A protein surface that mixes charged, polar and nonpolar groups poses a chemical problem: a binder has to cover the nonpolar parts while repaying each polar group for the water it displaces. The site considered here, on a mycobacterial anti-sigma factor antagonist, is such a surface, with acidic side chains, an arginine, an aromatic ring and several small residues spread over helices and loops.

The target sequence is: MRTVAIGPGAGPSSTRPSSQPSDLHSGLRAVTECTGSAVVVHVGGDIDASNEVAWQRLVSKSAAIAIAPGPFVIDIRDLDFMGSCAYAVLAQESVRCRRRGVNMRLVSNQPIVARTIAACGLRRLIPLYATVETALAPPPSAH

The starting design, a 77-residue minibinder, is: SLSREELEELYEDKKILLGNQREEFRRAKRKYRAAKEEGASKERIRQRKEAIKMTAKKIKALKREIKAIKKQIREAQ

Predicted starting complex, target first:
């Protein structure tokens, strides 16, 4: 799996200037990996209203790397907190991905994430998996 | 029309969303205090304050929804 680092204002492994050094709480980090048509984005930090634009940009840019049939996998197991706006961004991107034939999948092992997706009525739009392995090769649906 | 069981599930769902929104509110307050202590730009401080106001507004809306659902549950008994 190839590794591509995509973050809000962060560059590749080489040093480069940051445009946002003063915000201690903008700690949204991401590493993107590509394998075949699949894309996996590993996300750390926290997401709330203060960094919603950065989250939207990250999700949109990472999704654009994936090509049909995908999947486009977003691994949020390293997030400290995910605010309500963050789920809305994922729902919107899932709709856009479906129009391109790309399957967006979310990875989390935190019960609060599963419960929140269910409470928002987003379970079918944001399929949730416990591991990246199962998100890349999910078991057949038993319906 | 929703059954009593369906209303109770909706109530629990909204309580989960309210809990998440309350945590976001607490985090927004912490980020505002930190920005002031760091001497962050006027624009950054304004952004943090707006996040507090937005989360408070969302909490109020969720509380109204929860109150309405509880009323419907009582009326379904």
């Amino acid at each position: 799996m190839r590794t591509v680092a995509i973050g809000p204002g962060a560059g590749p492994s080489s040093t480069r200037p940051s445009s946002q050094p003063s915000d201690l709480h903008s700690g949204l980090r991401a590493v993107t990996e590509c394998t075949g048509s699949a894309v996996v984005v590993h996300v750390g930090g926290d997401i709330d209203a203060s960094n919603e634009v950065a989250w939207q940009r990250l999700v949109s840019k990472s999704a654009a790397i994936a090509i049909a049939p995908g999947p486009f996998v977003i691994d949020i197991r390293d997030l400290d907190f995910m605010g309500s706006c963050a789920y809305a961004v994922l729902a919107q991107e899932s709709v856009r991905c479906r129009r391109r034939g790309v399957n967006m999948r979310l990875v989390s092992n935190q019960p609060i994430v599963a419960r929140t997706i269910a409470a928002c009525g987003l379970r079918r739009l944001i399929p949730l998996y416990a591991t990246v392995e199962t998100a890349l090769a999910p078991p057949p649906s038993a319906h | 029309s929703l059954s009593r069981e369906e209303l109770e599930e909706l109530y629990e769902d909204k309580k989960i969303l309210l809990g998440n929104q309350r945590e976001e509110f607490r985090r927004a307050k912490r980020k505002y205090r930190a920005a002031k202590e760091e001497g962050a730009s006027k624009e950054r401080i304004r952004q943090r304050k707006e996040a507090i106001k937005m989360t408070a507004k969302k909490i109020k809306a969720l509380k109204r929804e929860i109150k309405a659902i509880k009323k419907q549950i009582r009326e379904a008994q």

The binder lays its first helix across the site. At one end, its D13, I16 and L17 meet a target helix bearing R115 and A119. Farther along, its N20, E23, E24 and R27 gather around the target's loop residue F81, and its K31 pairs with the target's D46 and D48.

All structures and changes in binding described here are computed predictions, and none has been checked by experiment. Each trial makes an edit to the parent, the best design so far, and is judged against it.

Trial 1 makes the edit L17E, and predicted binding is far weaker. In the parent, L17 rests against the target's A119. With glutamate there, the binder cannot be placed on the target with confidence, so there are no new contacts to read. An alanine methyl group offers a carboxylate nothing in exchange for lost water, which probably explains the penalty.

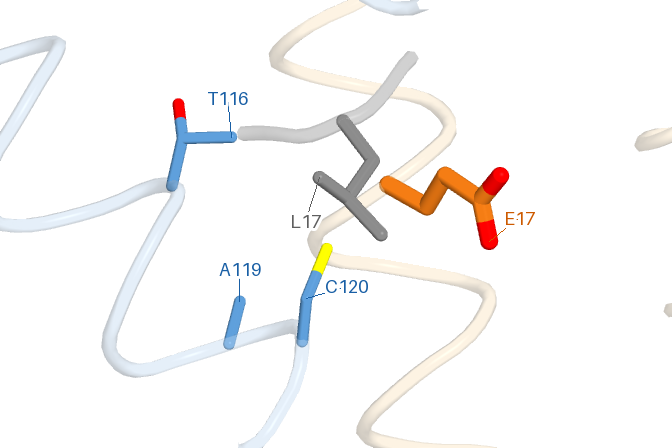
L17E near the target's T116, A119 and C120, with the old side chain in gray, the new one in orange and target residues in blue. Only one of the repeated predictions is pictured each time, with dashes for its possible hydrogen bonds; the text goes by what most predictions agree on, which may be fewer bonds.

Trial 2, L17S, ranks far lower than the parent. Again no reliable complex emerges. Serine is uncharged, so charge alone cannot account for both results at this position. What the two edits share is the removal of a nonpolar side chain from A119, suggesting that this contact helps seat the helix.

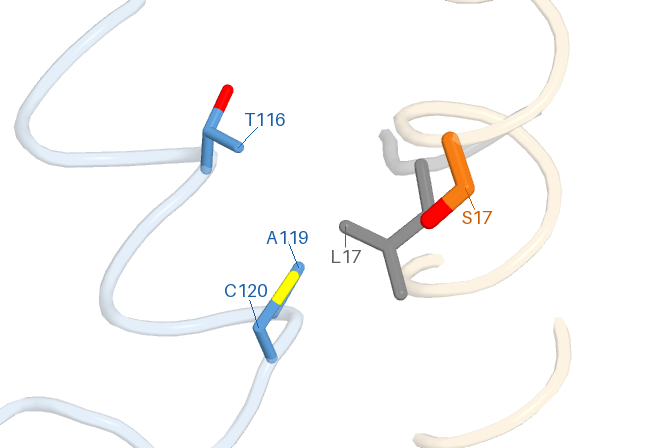
L17S, shown with the target's T116, A119 and C120.

In trial 3 the edit is R27K, and predicted affinity decreases sharply. The parent's R27 lies against the target's F81, whereas the lysine variant has no dependable binding mode. Both residues are positive, but arginine ends in a flat guanidinium group that can lie on an aromatic ring and donate hydrogen bonds in several directions. Lysine may be unable to do that combined job.

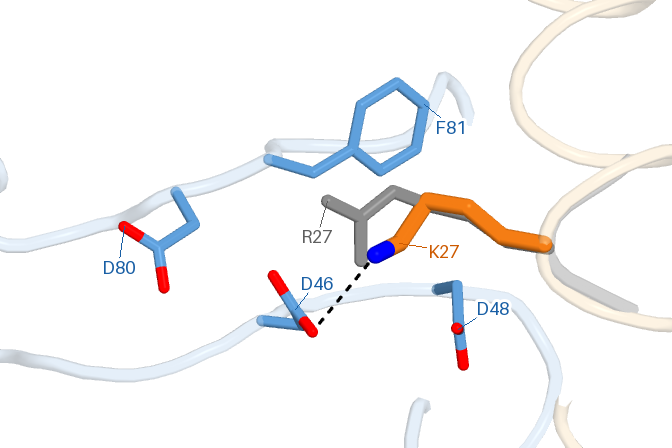
R27K beside the target's D46, D48, D80 and F81.

Trial 4 introduces N20D, which is predicted to be strongly deleterious. N20 also touches the target's F81, and with aspartate the binder's placement becomes uncertain. The shape hardly changes, but a neutral amide that can donate hydrogen bonds becomes a charged acceptor. A plausible reading is that this spot is too sheltered for an unpaired negative charge.

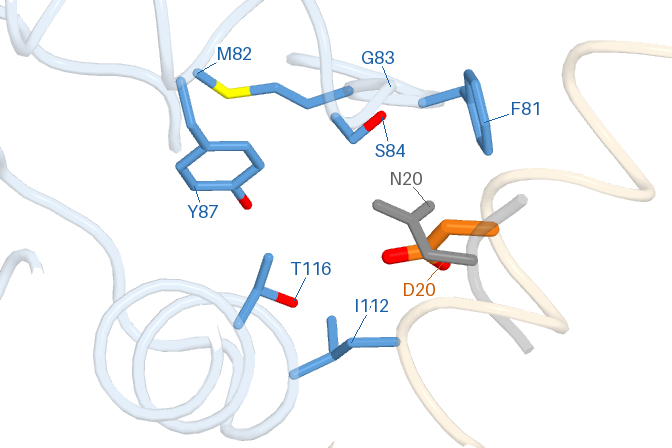
N20D among target residues including F81, G83, S84 and T116.

With I16F, in trial 5, predicted binding is far stronger. The isoleucine contacts the target's R115, while the phenylalanine lies against both R115 and T116. Nearby, the binder's L17 gains contact with the target's C120, and its E24 adds a hydrogen bond to the side chain of the target's S84. The broad ring probably covers this part of the target helix more fully and helps the rest of the interface settle. The I16F design becomes the parent.

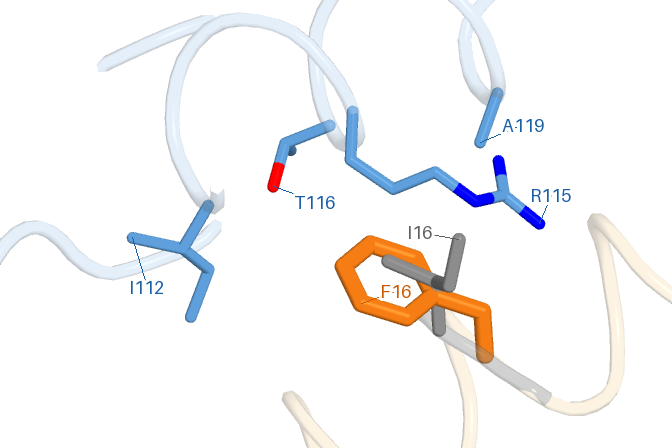
I16F with the target's I112, R115, T116 and A119.

Trial 6 reverses a charge with E12K, and the edit is predicted to be neutral. Glutamate and lysine alike only graze the target's R115. One might expect a penalty for putting a positive charge near arginine, but a side chain at the rim can presumably turn away into water. The parent keeps E12.

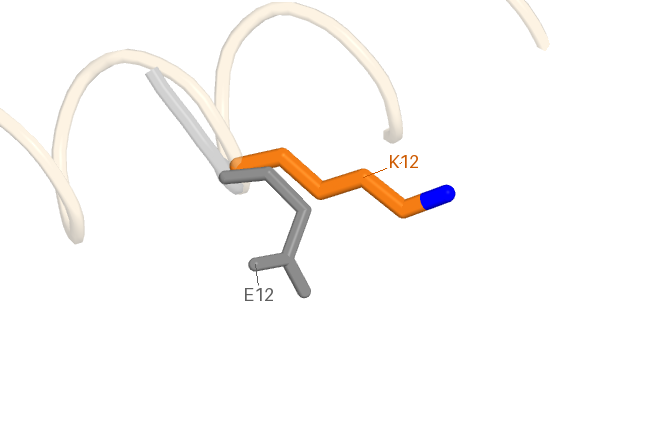
E12K, with no target residue near enough to be drawn.

Trial 7 applies the same reversal elsewhere, E24K, and the design ranks far lower. In the parent, E24 fits against the target's D48, F81 and G83 and forms hydrogen bonds with the backbone of A49 and S84 and the side chain of S84. The lysine variant yields no trustworthy complex. Although the acidic D48 is close, this niche seems a poor home for a long, positive side chain that cannot accept hydrogen bonds.

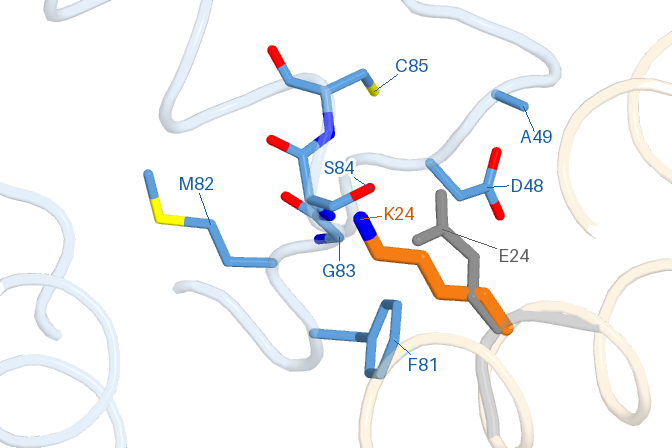
E24K, laid onto the parent's pose, with target residues including D48, A49, F81 and S84.

For E24L, in trial 8, predicted affinity decreases. Leucine preserves the contacts with the target's D48, F81 and G83 but makes none of the hydrogen bonds. The binder also loses a salt bridge from its R27 to the target's D46, and a contact from its R48 to the target's S50. The cost could come from the missing hydrogen bonds, from leucine's shape disturbing its neighbors, or from both.

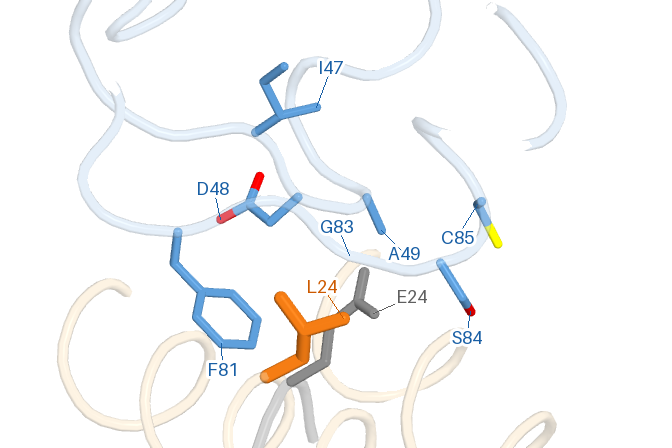
E24L near the target's D48, A49, F81, G83 and S84.

Trial 9 tests L17I, and predicted binding is weaker. Isoleucine touches the target's A119 and C120 just as leucine does, so the contacts do not explain the difference. The two are isomers, but isoleucine branches closer to the backbone, which may alter the fit or slightly strain the binder's helix.

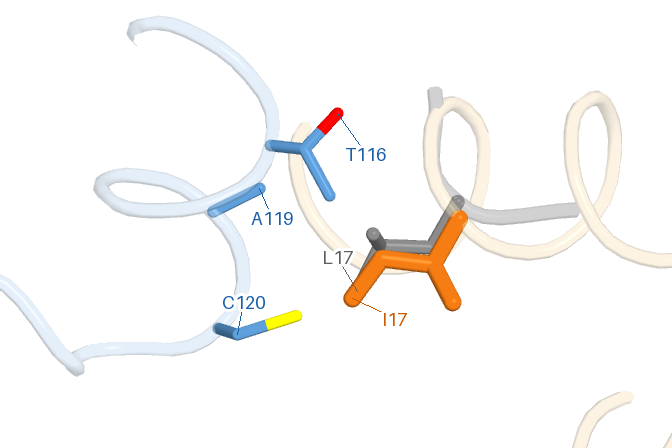
L17I facing the target's T116, A119 and C120.

Trial 10 moves to the binder's second helix with Q47H, and the design ranks about level with the parent. The glutamine has no lasting contact with the target in this parent, and histidine merely brushes the target's S50. The binder's E24 loses its contact with the target's D48, at no evident cost. The edit is not kept.

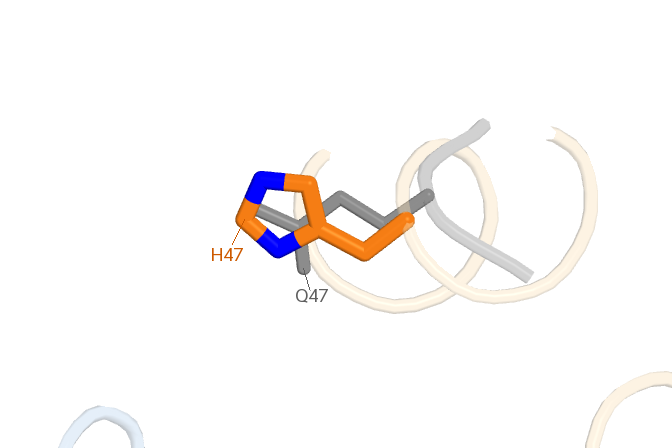
Q47H, with no target residue close enough to show.

The edit in trial 11 is L17F, and it is predicted to be strongly deleterious. The ring still reaches the target's A119 and C120, but the binder's N20 loses a hydrogen bond it makes to the target's T116 in the parent. Small residues leave the target's helix backbone close to the surface, so a bulky ring may prop the two proteins apart. Taken with glutamate, serine and isoleucine, this suggests that position 17 needs both leucine's nonpolar character and its shape.

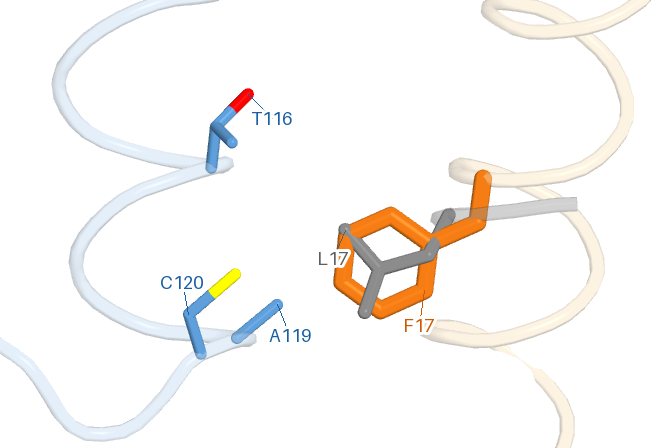
L17F against the target's T116, A119 and C120.

Trial 12, I52V, leaves predicted affinity about the same. Neither side chain at this second-helix position keeps any contact with the target. The binder's E23 slips off the target's F81 and its E24 off D48, which suggests that those particular contacts matter little. The parent stands.

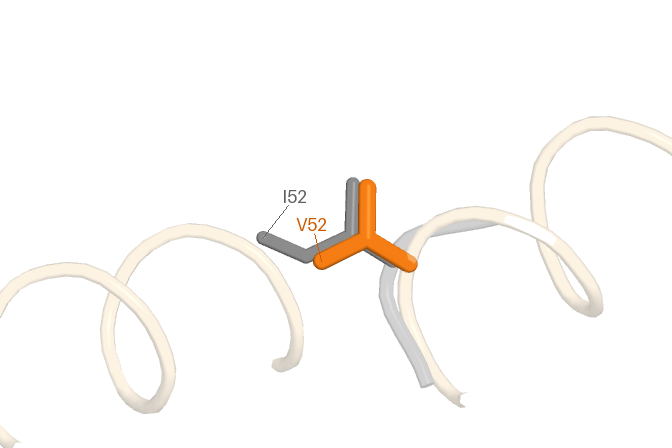
I52V, with no target residue within drawing range.

In trial 13, D13E ranks lower. The parent's D13 forms a salt bridge with the target's R115 and touches A119. Glutamate keeps the A119 contact but loses the salt bridge. The charge is unchanged, so the likely fault is geometry: an extra methylene moves the carboxylate and gives it more freedom to stray from its partner.

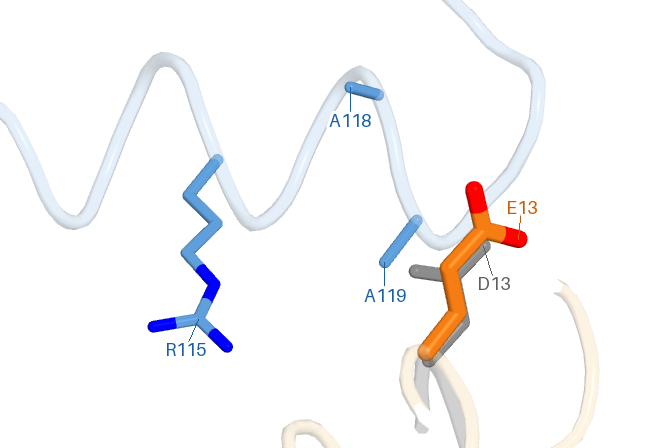
D13E beside the target's R115, A118 and A119.

Trial 14 removes a charge with E12Q, and predicted binding is essentially unchanged. Glutamine, like glutamate, only skims the target's R115. The binder's E23 loses contact with the target's F81, and its E24 loses both the D48 contact and the hydrogen bond to the A49 backbone, without an apparent penalty. Negative, positive and neutral residues thus fare alike at position 12, and E12 stays.

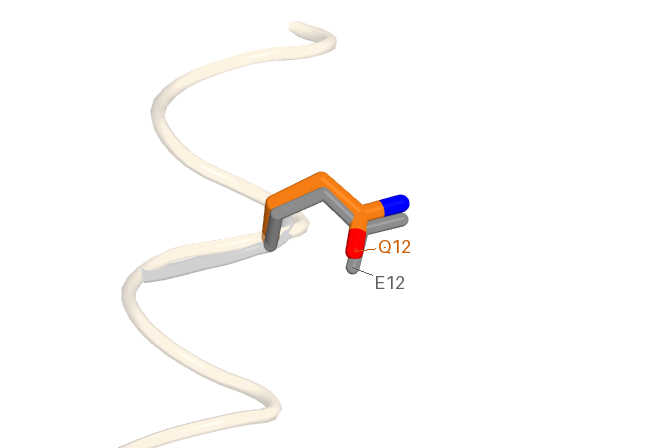
E12Q, with no target residue lying near enough to appear.

I69A, in trial 15, is predicted to be neutral. This second-helix position makes no sustained contact with the target before or after the edit. Trimming a large nonpolar residue could affect the binder's own stability, which is a separate question from its fit to the target. The edit is not carried forward.

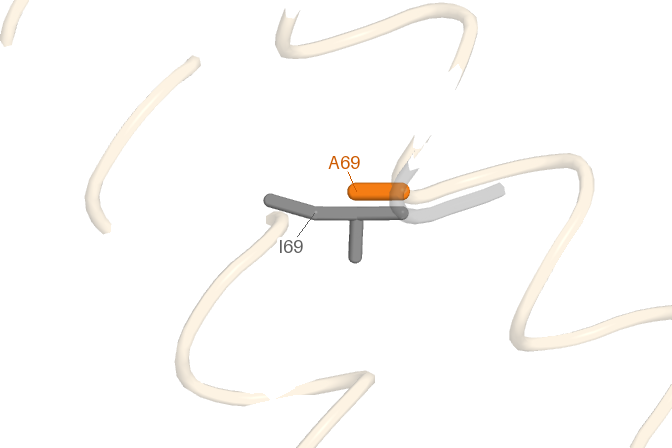
I69A, shown without target residues because none is close.

Trial 16 makes the edit K58R, and predicted affinity increases. From the second helix, lysine only just reaches the target's S84 and C85. Arginine rests against C85 and forms a salt bridge with the target's E52, and its longer reach is the probable source of the gain.

The first helix adjusts as well. The binder's N20 gains a hydrogen bond to the target's S84 as its Q21 gives one up. The binder's E24 loses its G83 contact and its bond to the S84 backbone, and now sits near the like charge of the target's E52. The balance is still favorable, and the design carrying both I16F and K58R becomes the parent.

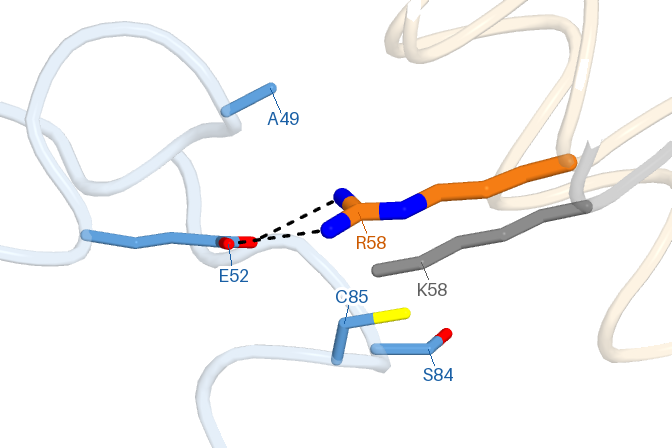
K58R with the target's A49, E52, S84 and C85.

With Q21L, trial 17 ranks about the same as the new parent. Q21 now only brushes the target's C85, and leucine makes similarly marginal contact with S84, while the binder's N20 gains contact with the target's G83 and S84. Since Q21 has already given up its hydrogen bond, there is probably little to lose here. The parent keeps Q21.

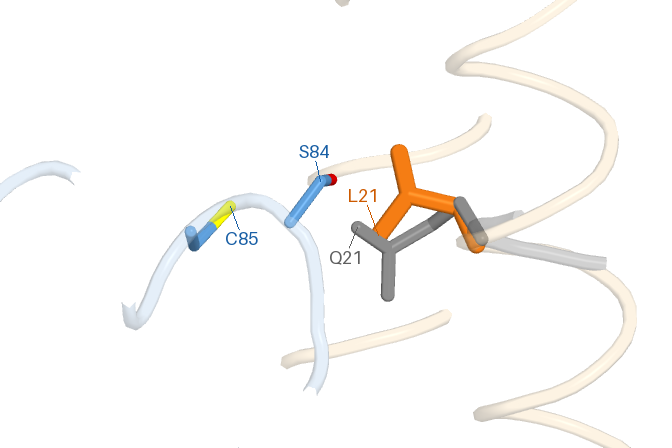
Q21L near the target's S84 and C85.

Trial 18 introduces E24V, which is predicted to be neutral. In this parent, glutamate touches the target's D48 and F81 and bonds to the A49 backbone, but lies close to the negative E52. Valine simply rests against A49 and F81. The binder's N20 gains a hydrogen bond to the target's M82 backbone and contact with G83 and S84. These gains and the relief of repulsion may offset the lost bond. Valine is smaller than leucine and is tested in a different parent, so either size or context could explain why it fares better. The edit is not kept.

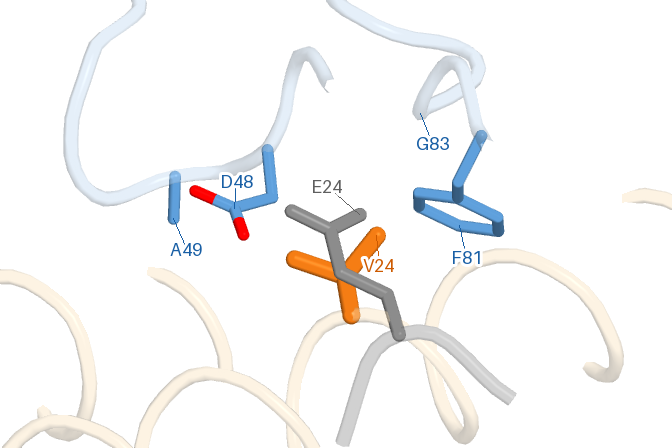
E24V among the target's D48, A49, F81 and G83.

The best design overall carries I16F and K58R, and its predicted binding is far stronger than that of the start, with a confidently modelled interface.

Its sequence is: SLSREELEELYEDKKFLLGNQREEFRRAKRKYRAAKEEGASKERIRQRKEAIKMTAKRIKALKREIKAIKKQIREAQ

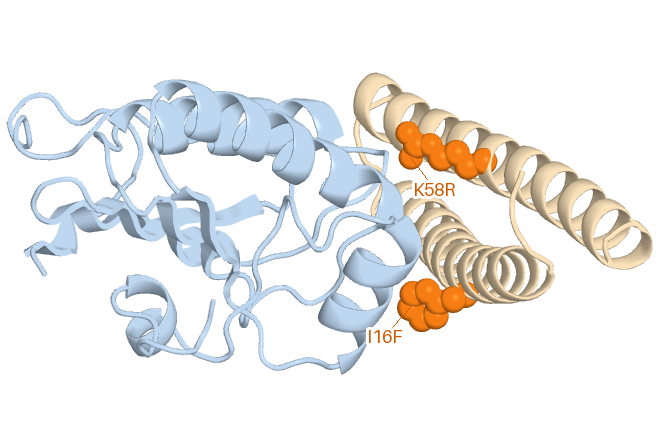
The final complex, with the target in pale blue, the binder in pale orange and the side chains that differ from the start as orange spheres.

Against the target helix running from R115 to C120, the predictions favor an aromatic ring at binder position 16, leucine at 17, and aspartate at 13 to pair with R115. Position 17 is demanding, with charged, small polar, differently branched and bulkier replacements all ranking lower.

Around the target's F81 and its acidic neighbors, they favor the neutral amide of asparagine at binder position 20 and arginine at 27, where it meets both F81 and D46. Position 24 accepts glutamate or, at least alongside R58, valine, while leucine and especially lysine rank lower in the earlier parent. On the second helix, arginine at 58 is preferred for reaching the target's E52 and C85. The binder's K31 bridges to the target's D46 and D48, and its Q47, R48, A51 and M54 line the target's A49 and S50, though the trials do not establish a need for any of these.

Binder positions 12, 21, 47, 52 and 69 tolerate the edits tried. At the heart of the interface, the predictions argue against a negative charge at 17 or 20, a positive one at 24, and the assumption that similar residues are interchangeable: lysine for R27, glutamate for D13 and isoleucine for L17 all weaken predicted binding.